The target is the F-actin-monooxygenase mical1 from Elasmobranchii, possibly a single domain of it.

Target sequence: MMQSWFTLVQDKNKLLNEESELMISARELELQDQKSRLEQELRRYMDMDASLKTKEDKLEEERIFQEMIEVVKMRDRLVTVLEQQRLQEMEQHAVLVPGAAAKDLSTSASITWT

Starting minibinder: SMEELFKEGLRLGSIEFLDVVNAIYRGLKKGKPQVLYISKNAYVELDKENNKALVLAKAKDRSPEAEKEIKAFKLAAELAEKILEEEQ

Co-folded model of the target and the binder:
């Protein structure tokens, strides 16, 4: 009896946090896919003979470039949001479990040249 | 220009070029970490105060592929610096 309400509140909060992390991860996958599509399109323009590019081609090339820069900025915002969420969780619960220390999310863009 | 740096980086680098740009951009923006270990061939020292990312080779004896990668990292550093400059 005494644990049922408290347990339900804790379970609900845990589920909401898990849902938020899933939404952020899904958005990151969307940004990765957008990056890949934009890179493919930009490479098409890069392979064109520059003397054959129309004014419209150059404008579209610039638009694609600007969109890719926005992907870089948005990925940073998502990582920042996730870091803030995890810091808030740690502050609310105090670190009672040795392995519960926050992960550095700057490594979520783990880069390995292959 | 930023666009030219970006295109040259894509020609030299793998599909990971933008991930390197993103890592340097974030590190410069936060001011931490001060060093990024992003591959076996190179690391990057970050200086937020001067908005500067310095790419340093790890090994003296480098393959042609490693030289291309280091050049791509240097372009990524320049691009990240310029993105931050534009924001200010």
């Amino acid at each position: 009896m005494m644990q049922s309400w408290f347990t339900l509140v804790q379970d609900k909060n845990k589920l909401l946090n898990e849902e938020s992390e899933l939404m952020i991860s899904a958005r990151e996958l969307e940004l990765q896919d957008q990056k890949s599509r934009l890179e493919q399109e930009l490479r098409r323009y890069m392979d064109m003979d520059a003397s054959l590019k129309t004014k419209e081609d150059k404008l579209e090339e610039e638009r694609i470039f600007q969109e890719m820069i926005e992907v870089v900025k948005m990925r940073d915002r998502l990582v920042t949001v996730l870091e803030q969420q995890r810091l808030q969780e740690m502050e609310q619960h105090a670190v009672l479990v040795p392995g519960a220390a926050a992960k550095d999310l700057s490594t979520s863009a783990s880069i390995t040249w292959t | 220009s930023m666009e030219e740096l970006f295109k040259e980086g894509l020609r030299l680098g793998s599909i990971e070029f933008l991930d390197v740009v993103n890592a340097i951009y974030r590190g410069l923006k936060k001011g931490k970490p001060q060093v990024l270990y992003i591959s076996k061939n190179a690391y990057v020292e970050l200086d937020k105060e001067n908005n500067k990312a310095l790419v340093l080779a790890k090994a003296k004896d480098r393959s042609p592929e490693a030289e291309k990668e280091i050049k791509a990292f240097k372009l990524a550093a320049e691009l990240a610096e310029k993105i931050l400059e534009e924001e200010q």

Every structure and outcome here comes from prediction rather than measurement.

The first candidate carries I83K and E87D, and its predicted affinity is far lower than that of the starting design, our initial template. In the binder's third helix, I83 rests against target I69, while E87 forms a salt bridge with target K73. Charging a hydrophobic contact and shortening the acid could both cost something, but the candidate cannot be placed reliably on the target, so its new contacts are unknown.

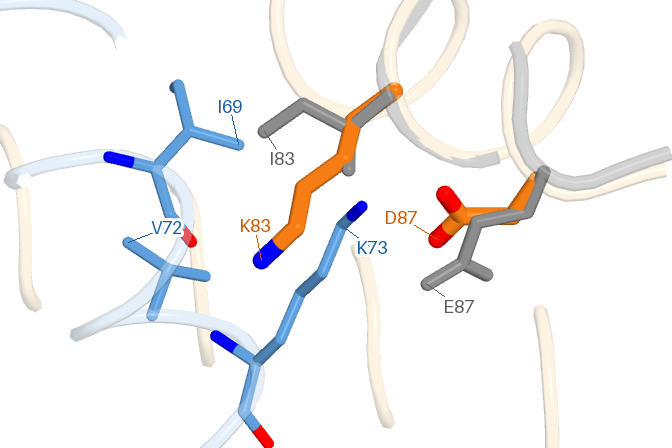
I83K and E87D overlaid on the template's pose near target I69, V72 and K73, with old side chains gray, new ones orange and target residues blue. In every panel, a dashed line is a polar contact in that particular model; the discussion ignores those that don't recur across predictions.

With F6Y, R11F and Y25Q applied, binding is expected to be greatly reduced. In the template, binder F6 lies against target L42, F65 and M68, R11 against target M46, and Y25 against target V72, K73 and D76. No trustworthy pose emerges for the candidate. Added polarity at 6 and the missing ring at 25 are plausible causes, though neither is tested alone.

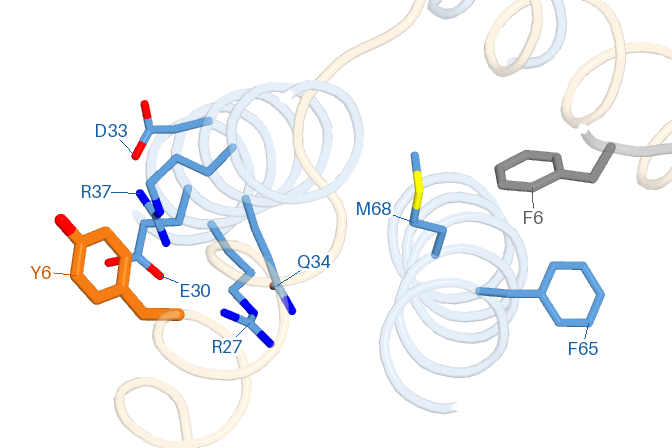
F6Y overlaid on the template's pose, with target residues including F65 and M68.

Together, F6E, N22L and P33E are predicted to be roughly neutral for binding, so the template stays. Binder E6 gives up the hydrophobic contacts of F6, but L22 in the second helix reaches target R75 and D76 as well as V72, and E33 in a loop meets target S108. The pose also shifts, bringing binder F17 onto target L42 and M68, which may make up for the lost ring.

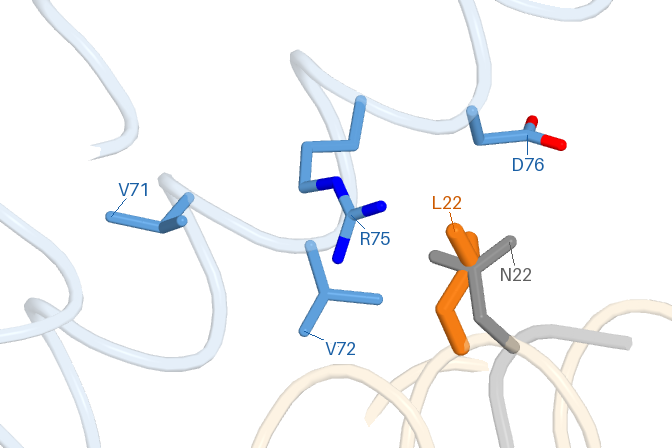
N22L beside target V71, V72, R75 and D76.

Incorporating K7L, F17H and I38T is predicted to reduce affinity sharply. In the binder's first helix, L7 touches target L42 and M46 but cannot keep the lysine's salt bridge to target E61. Binder H17 loses the phenylalanine's contact with target W113, and T38 makes no lasting contact. As the pose moves, binder K30 also parts from target E83, so the damage may be spread widely.

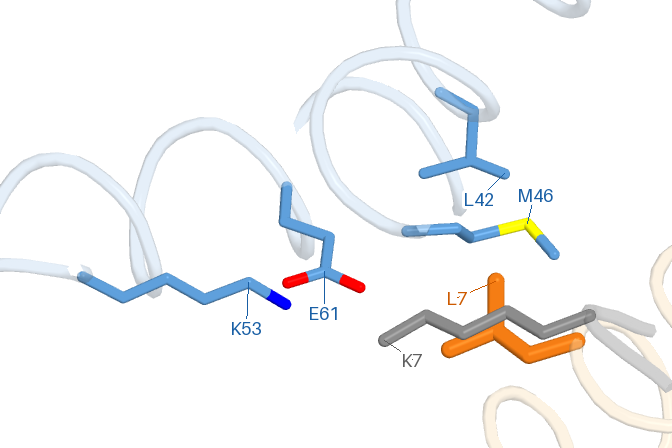
K7L with target L42, M46, K53 and E61.

Grafting K7R and R11K onto the template loosens its modelled grip on the target. Both binder positions still touch target M46, and R7 keeps the salt bridge to target E61 while remaining near the like charge of target K53. The contacts don't explain the drop.

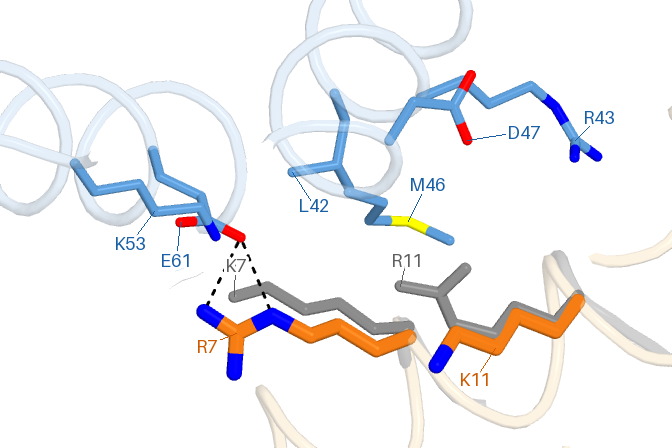
K7R and R11K among target residues including M46, K53 and E61.

For the candidate with K7E, L10Q and E16R, the interface is computed to bind far worse. There is no dependable pose, but the template offers clues: E7 would face target E61 with the same charge, and Q10 puts a polar group where leucine lies against target E39, L42 and M46. R16 also reverses the charge of a binder loop residue next to target W113.

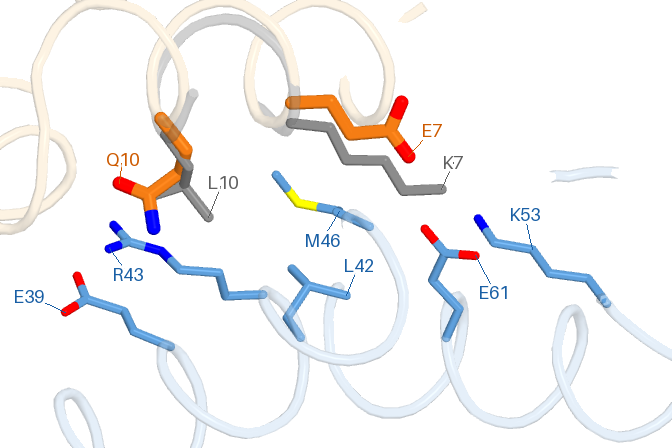
K7E and L10Q with target E39, L42, R43, M46, K53 and E61.

The candidate with F6Q and I38L has a much lower predicted affinity than the template, and its position on the target is uncertain. Binder I38 only grazes target I111, so suspicion falls on losing F6 from the target's L42, F65 and M68 patch. Still, F6E is tolerated in other company, so the cost of a polar residue here may depend on the accompanying changes.

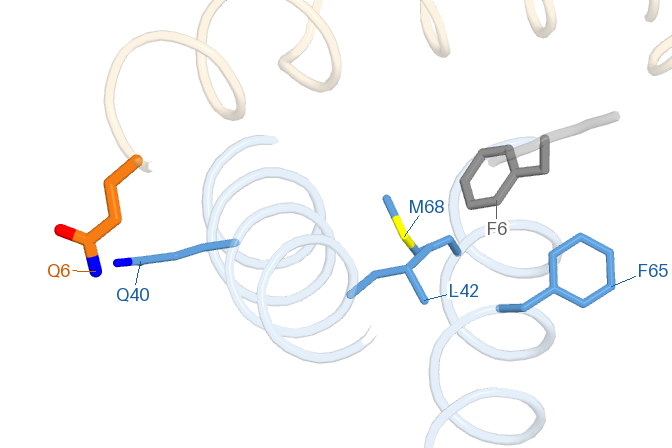
F6Q overlaid on the template's pose near target Q40, L42, F65 and M68.

With F6E, R11A and I15L applied, modelled binding is severely reduced, again without a reliable pose. The changes remove the ring at binder position 6, trim the side chain at 11 that touches target M46, and alter a loop residue skimming target K35 and E39. Perhaps nothing here offsets F6E as N22L, P33E or the shifted pose may do in the third candidate.

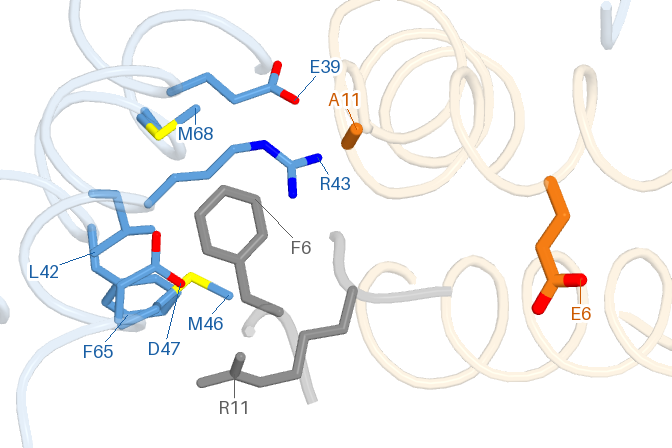
F6E and R11A overlaid on the template's pose, with target residues including L42, M46, F65 and M68.

The K30R and Q34G changes are predicted to help binding, and this candidate becomes the template. In the binder's second helix, R30 retains the salt bridge to target E83 and adds a hydrogen bond to target T80, as arginine's broad guanidinium group allows. That is a plausible source of the gain, which comes although binder E87 loses its salt bridge to target K73. Binder position 34 has no lasting contact before or after, but glycine could affect its loop.

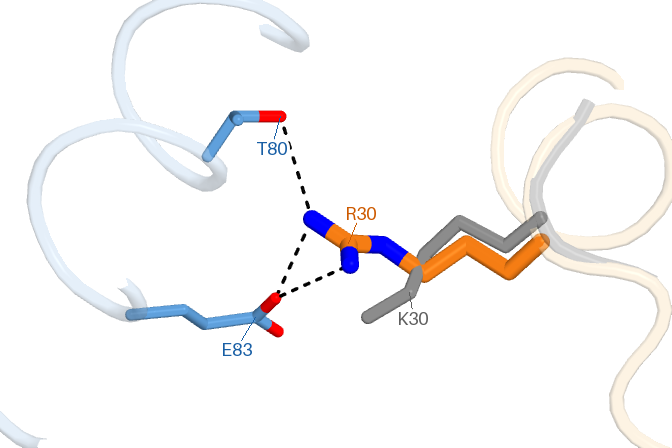
K30R beside target T80 and E83.

Incorporating E3L, L18M and N22Q is expected to boost affinity, and all three are carried forward. Binder E3 sits near the acidic target residues E61 and E62, and leucine removes that likely repulsion while lying against target E61 and F65. Binder M18 keeps target K35 and M68 and extends to V71. Binder Q22 stays on target V72 and R75, though without the hydrogen bond to the V72 backbone. The pose shifts too, so no single change can take the credit.

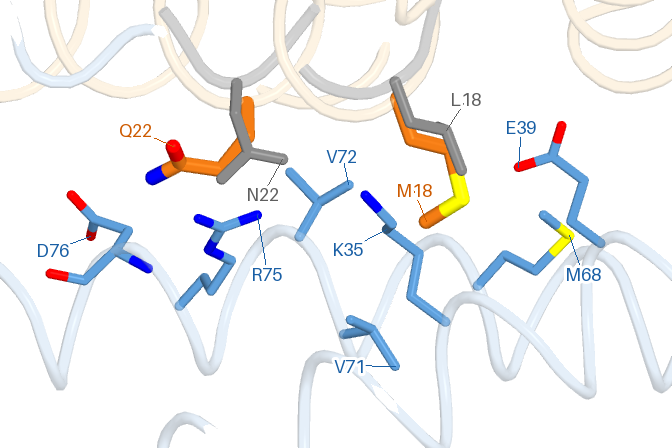
L18M and N22Q with target residues including K35, M68, V71, V72 and R75.

Grafting F6V, M18I and D19F onto the new template leaves its predicted grip about unchanged, and they are not kept. Binder V6 touches only target F65, I18 withdraws from target M68 and V71, and F19 trades salt bridges with target K35 and R75 for packing against them and Q32. That packing, plus a new salt bridge from binder E16 to target K35, may balance the losses.

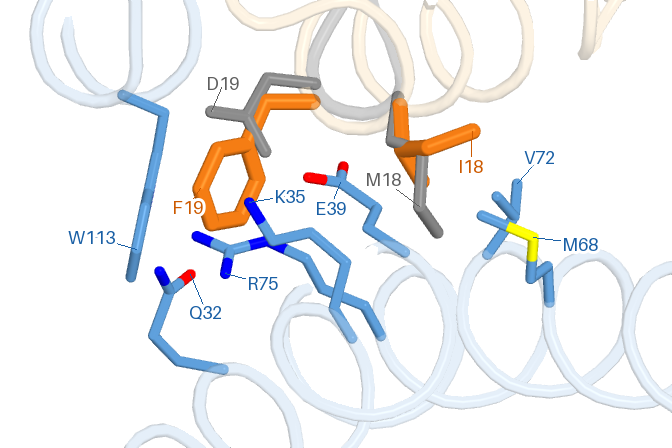
M18I and D19F with target residues including Q32, K35, E39, M68 and R75.

With L10I, M18L and K29R, the interface is predicted to bind worse. Binder I10 loses contact with target E39 and the backbone hydrogen bond to target R43, while L18 touches target V72 in place of V71. Binder R29 gains a salt bridge to target D76, but binder R30 loses its own, so that may be a mere exchange that cannot offset poorer packing.

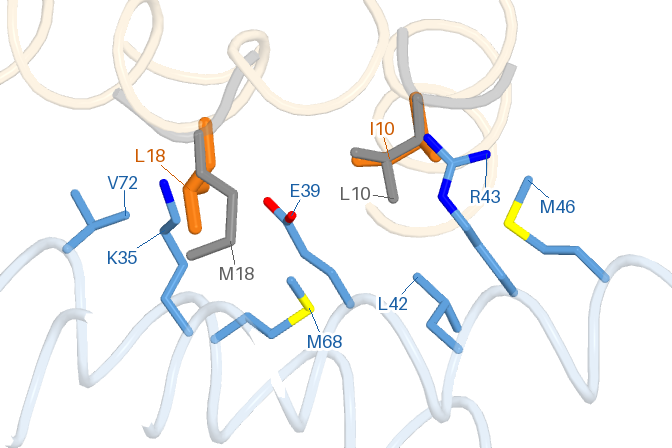
M18L and L10I with target residues including E39, R43, M46, M68 and V72.

The computed affinity of the candidate with L3K, M18L and R30E is lower than the template's. Binder K3 finds a salt bridge with target E62, but L18 no longer reaches target V71, and E30 loses the arginine's hold on target D76 and T80. An acid probably suits this acidic stretch poorly, although M18L, shared with the previous candidate, may contribute.

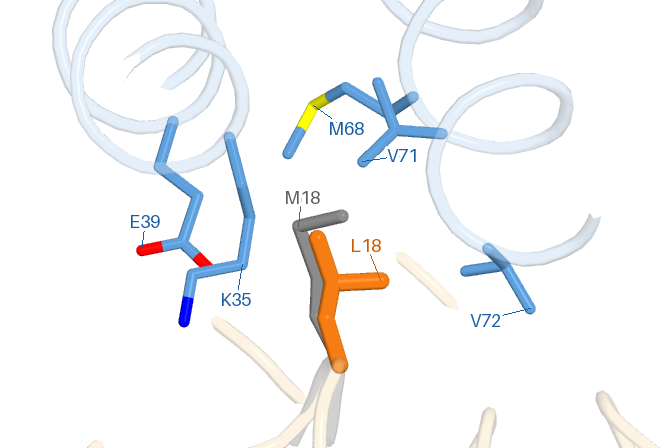
M18L with target K35, E39, M68, V71 and V72.

With Y37F and K82R applied, predicted binding is essentially maintained, and the template stays. Either ring at binder strand position 37 only brushes target W113, and position 82 in the third helix has no persistent contact. Conservative changes at the margins would be expected to matter little.

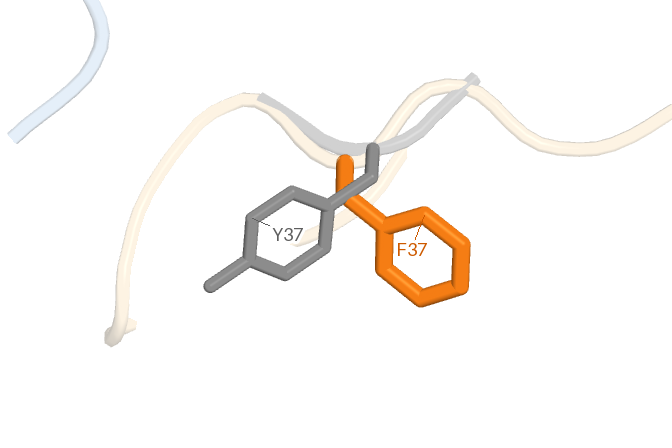
Y37F, with no target residue close enough to be drawn.

The L10F, I24V and I38A changes are about neutral for modelled binding and are not adopted. Binder F10 lies against target E39, R43 and M46, much where leucine sits, V24 stays out of the interface, and A38 loses contact with target W113. The pose shifts, with gains and losses that may cancel: binder R30 pairs with target E83, for example, while binder D19 loses its salt bridge to target R75.

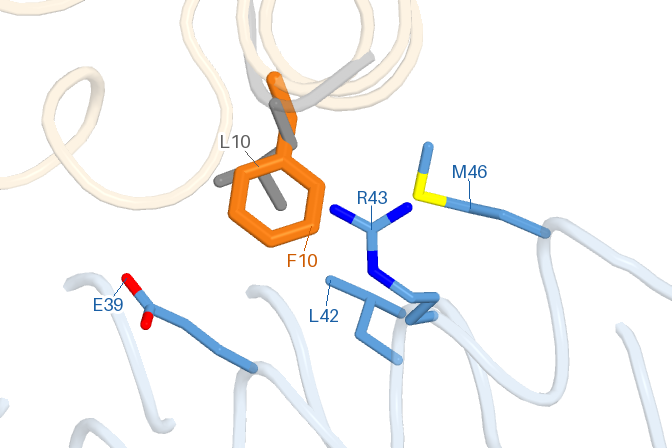
L10F beside target E39, L42, R43 and M46.

Incorporating E16D and V55I is not expected to alter affinity appreciably, so the template holds. Binder loop residue D16 gains a salt bridge to target K35 but also approaches target E39, so attraction and repulsion may offset each other. Binder position 55 stays clear of the target either way.

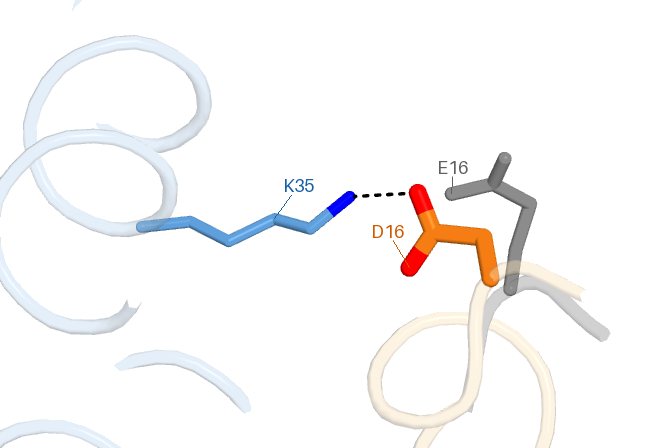
E16D beside target K35.

Grafting D19N and Y25L onto the template loosens its predicted grip. Binder N19 replaces salt bridges to target K35 and R75 with a hydrogen bond to R75. Binder L25 scarcely reaches target V72, whereas tyrosine covers V72, K73 and D76, and the pose shifts. Since the D19F candidate tolerates losing the charge, the missing tyrosine is a reasonable suspect, though it is not isolated.

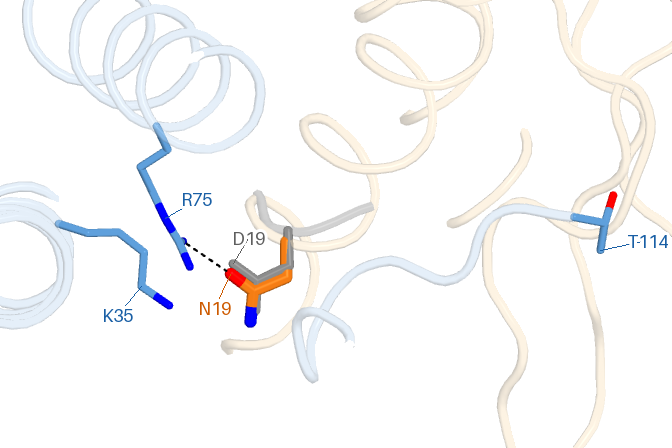
D19N with target K35, R75 and T114.

For the candidate with F6V, Q22F and R26H, the interface is predicted to bind better, and all three changes are kept. Binder V6 still touches target F65 and M68 but gives up L42. Binder F22 leaves target V72 and spreads over R75, D76 and V79. Binder H26 replaces the arginine's salt bridges to target D76 and E83 with hydrogen bonds, keeping contact with target V79 but not T80. The rings at 22 and 26, a helical turn apart, may fit this surface well together, though the three changes cannot be separated.

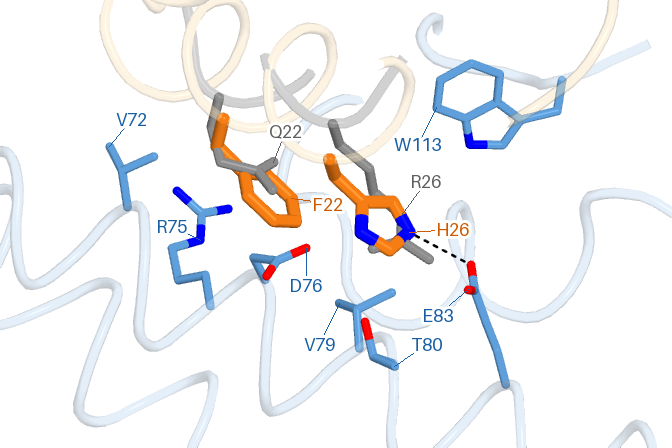
R26H and Q22F with target residues including R75, D76, V79, T80 and E83.

That candidate is the best overall, with predicted binding far better than the starting design's and a confidently modelled interface. Relative to the start, it carries E3L, F6V, L18M, N22F, R26H, K30R and Q34G.

Final sequence: SMLELVKEGLRLGSIEFMDVVFAIYHGLKRGKPGVLYISKNAYVELDKENNKALVLAKAKDRSPEAEKEIKAFKLAAELAEKILEEEQ

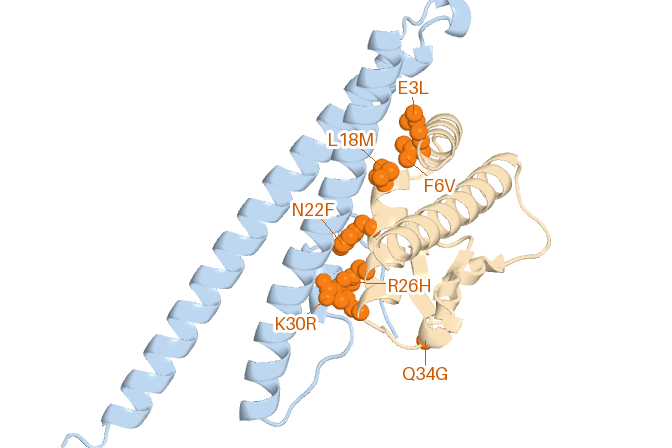
The whole final complex, with the target pale blue, the binder pale orange and side chains that differ from the start as orange spheres.

Along the binder's first helix, the predictions favor hydrophobic side chains at 3, 6 and 10, facing the target surface around M46, F65 and M68. Position 6 need not be aromatic, since valine serves in the best design, but most candidates with a more polar residue there fare far worse. Lysine is the favored choice at binder position 7, opposite target E61. Every candidate replacing it does worse, though always alongside other changes.

On the second helix, they favor methionine at 18 against target K35 and M68, and aromatic rings at 22 and 25 over the target stretch from V72 to V79. Binder D19 pairs with target K35 and R75, although phenylalanine is tolerated there in one combination. Target D76, T80 and E83 suit hydrogen bond donors and positive charges, supplied by binder H26, K29, R30 and K32. In the final model, binder I83 and E87 also meet target I69 and K73, and binder V35 and Y37 form backbone hydrogen bonds with target T114 and T112.

Because the changes all come in groups, the cautions are inferences too: the predictions argue against acids at binder positions 3, 7 and 30, a smaller side chain at 25, and altering the 83 and 87 contacts together.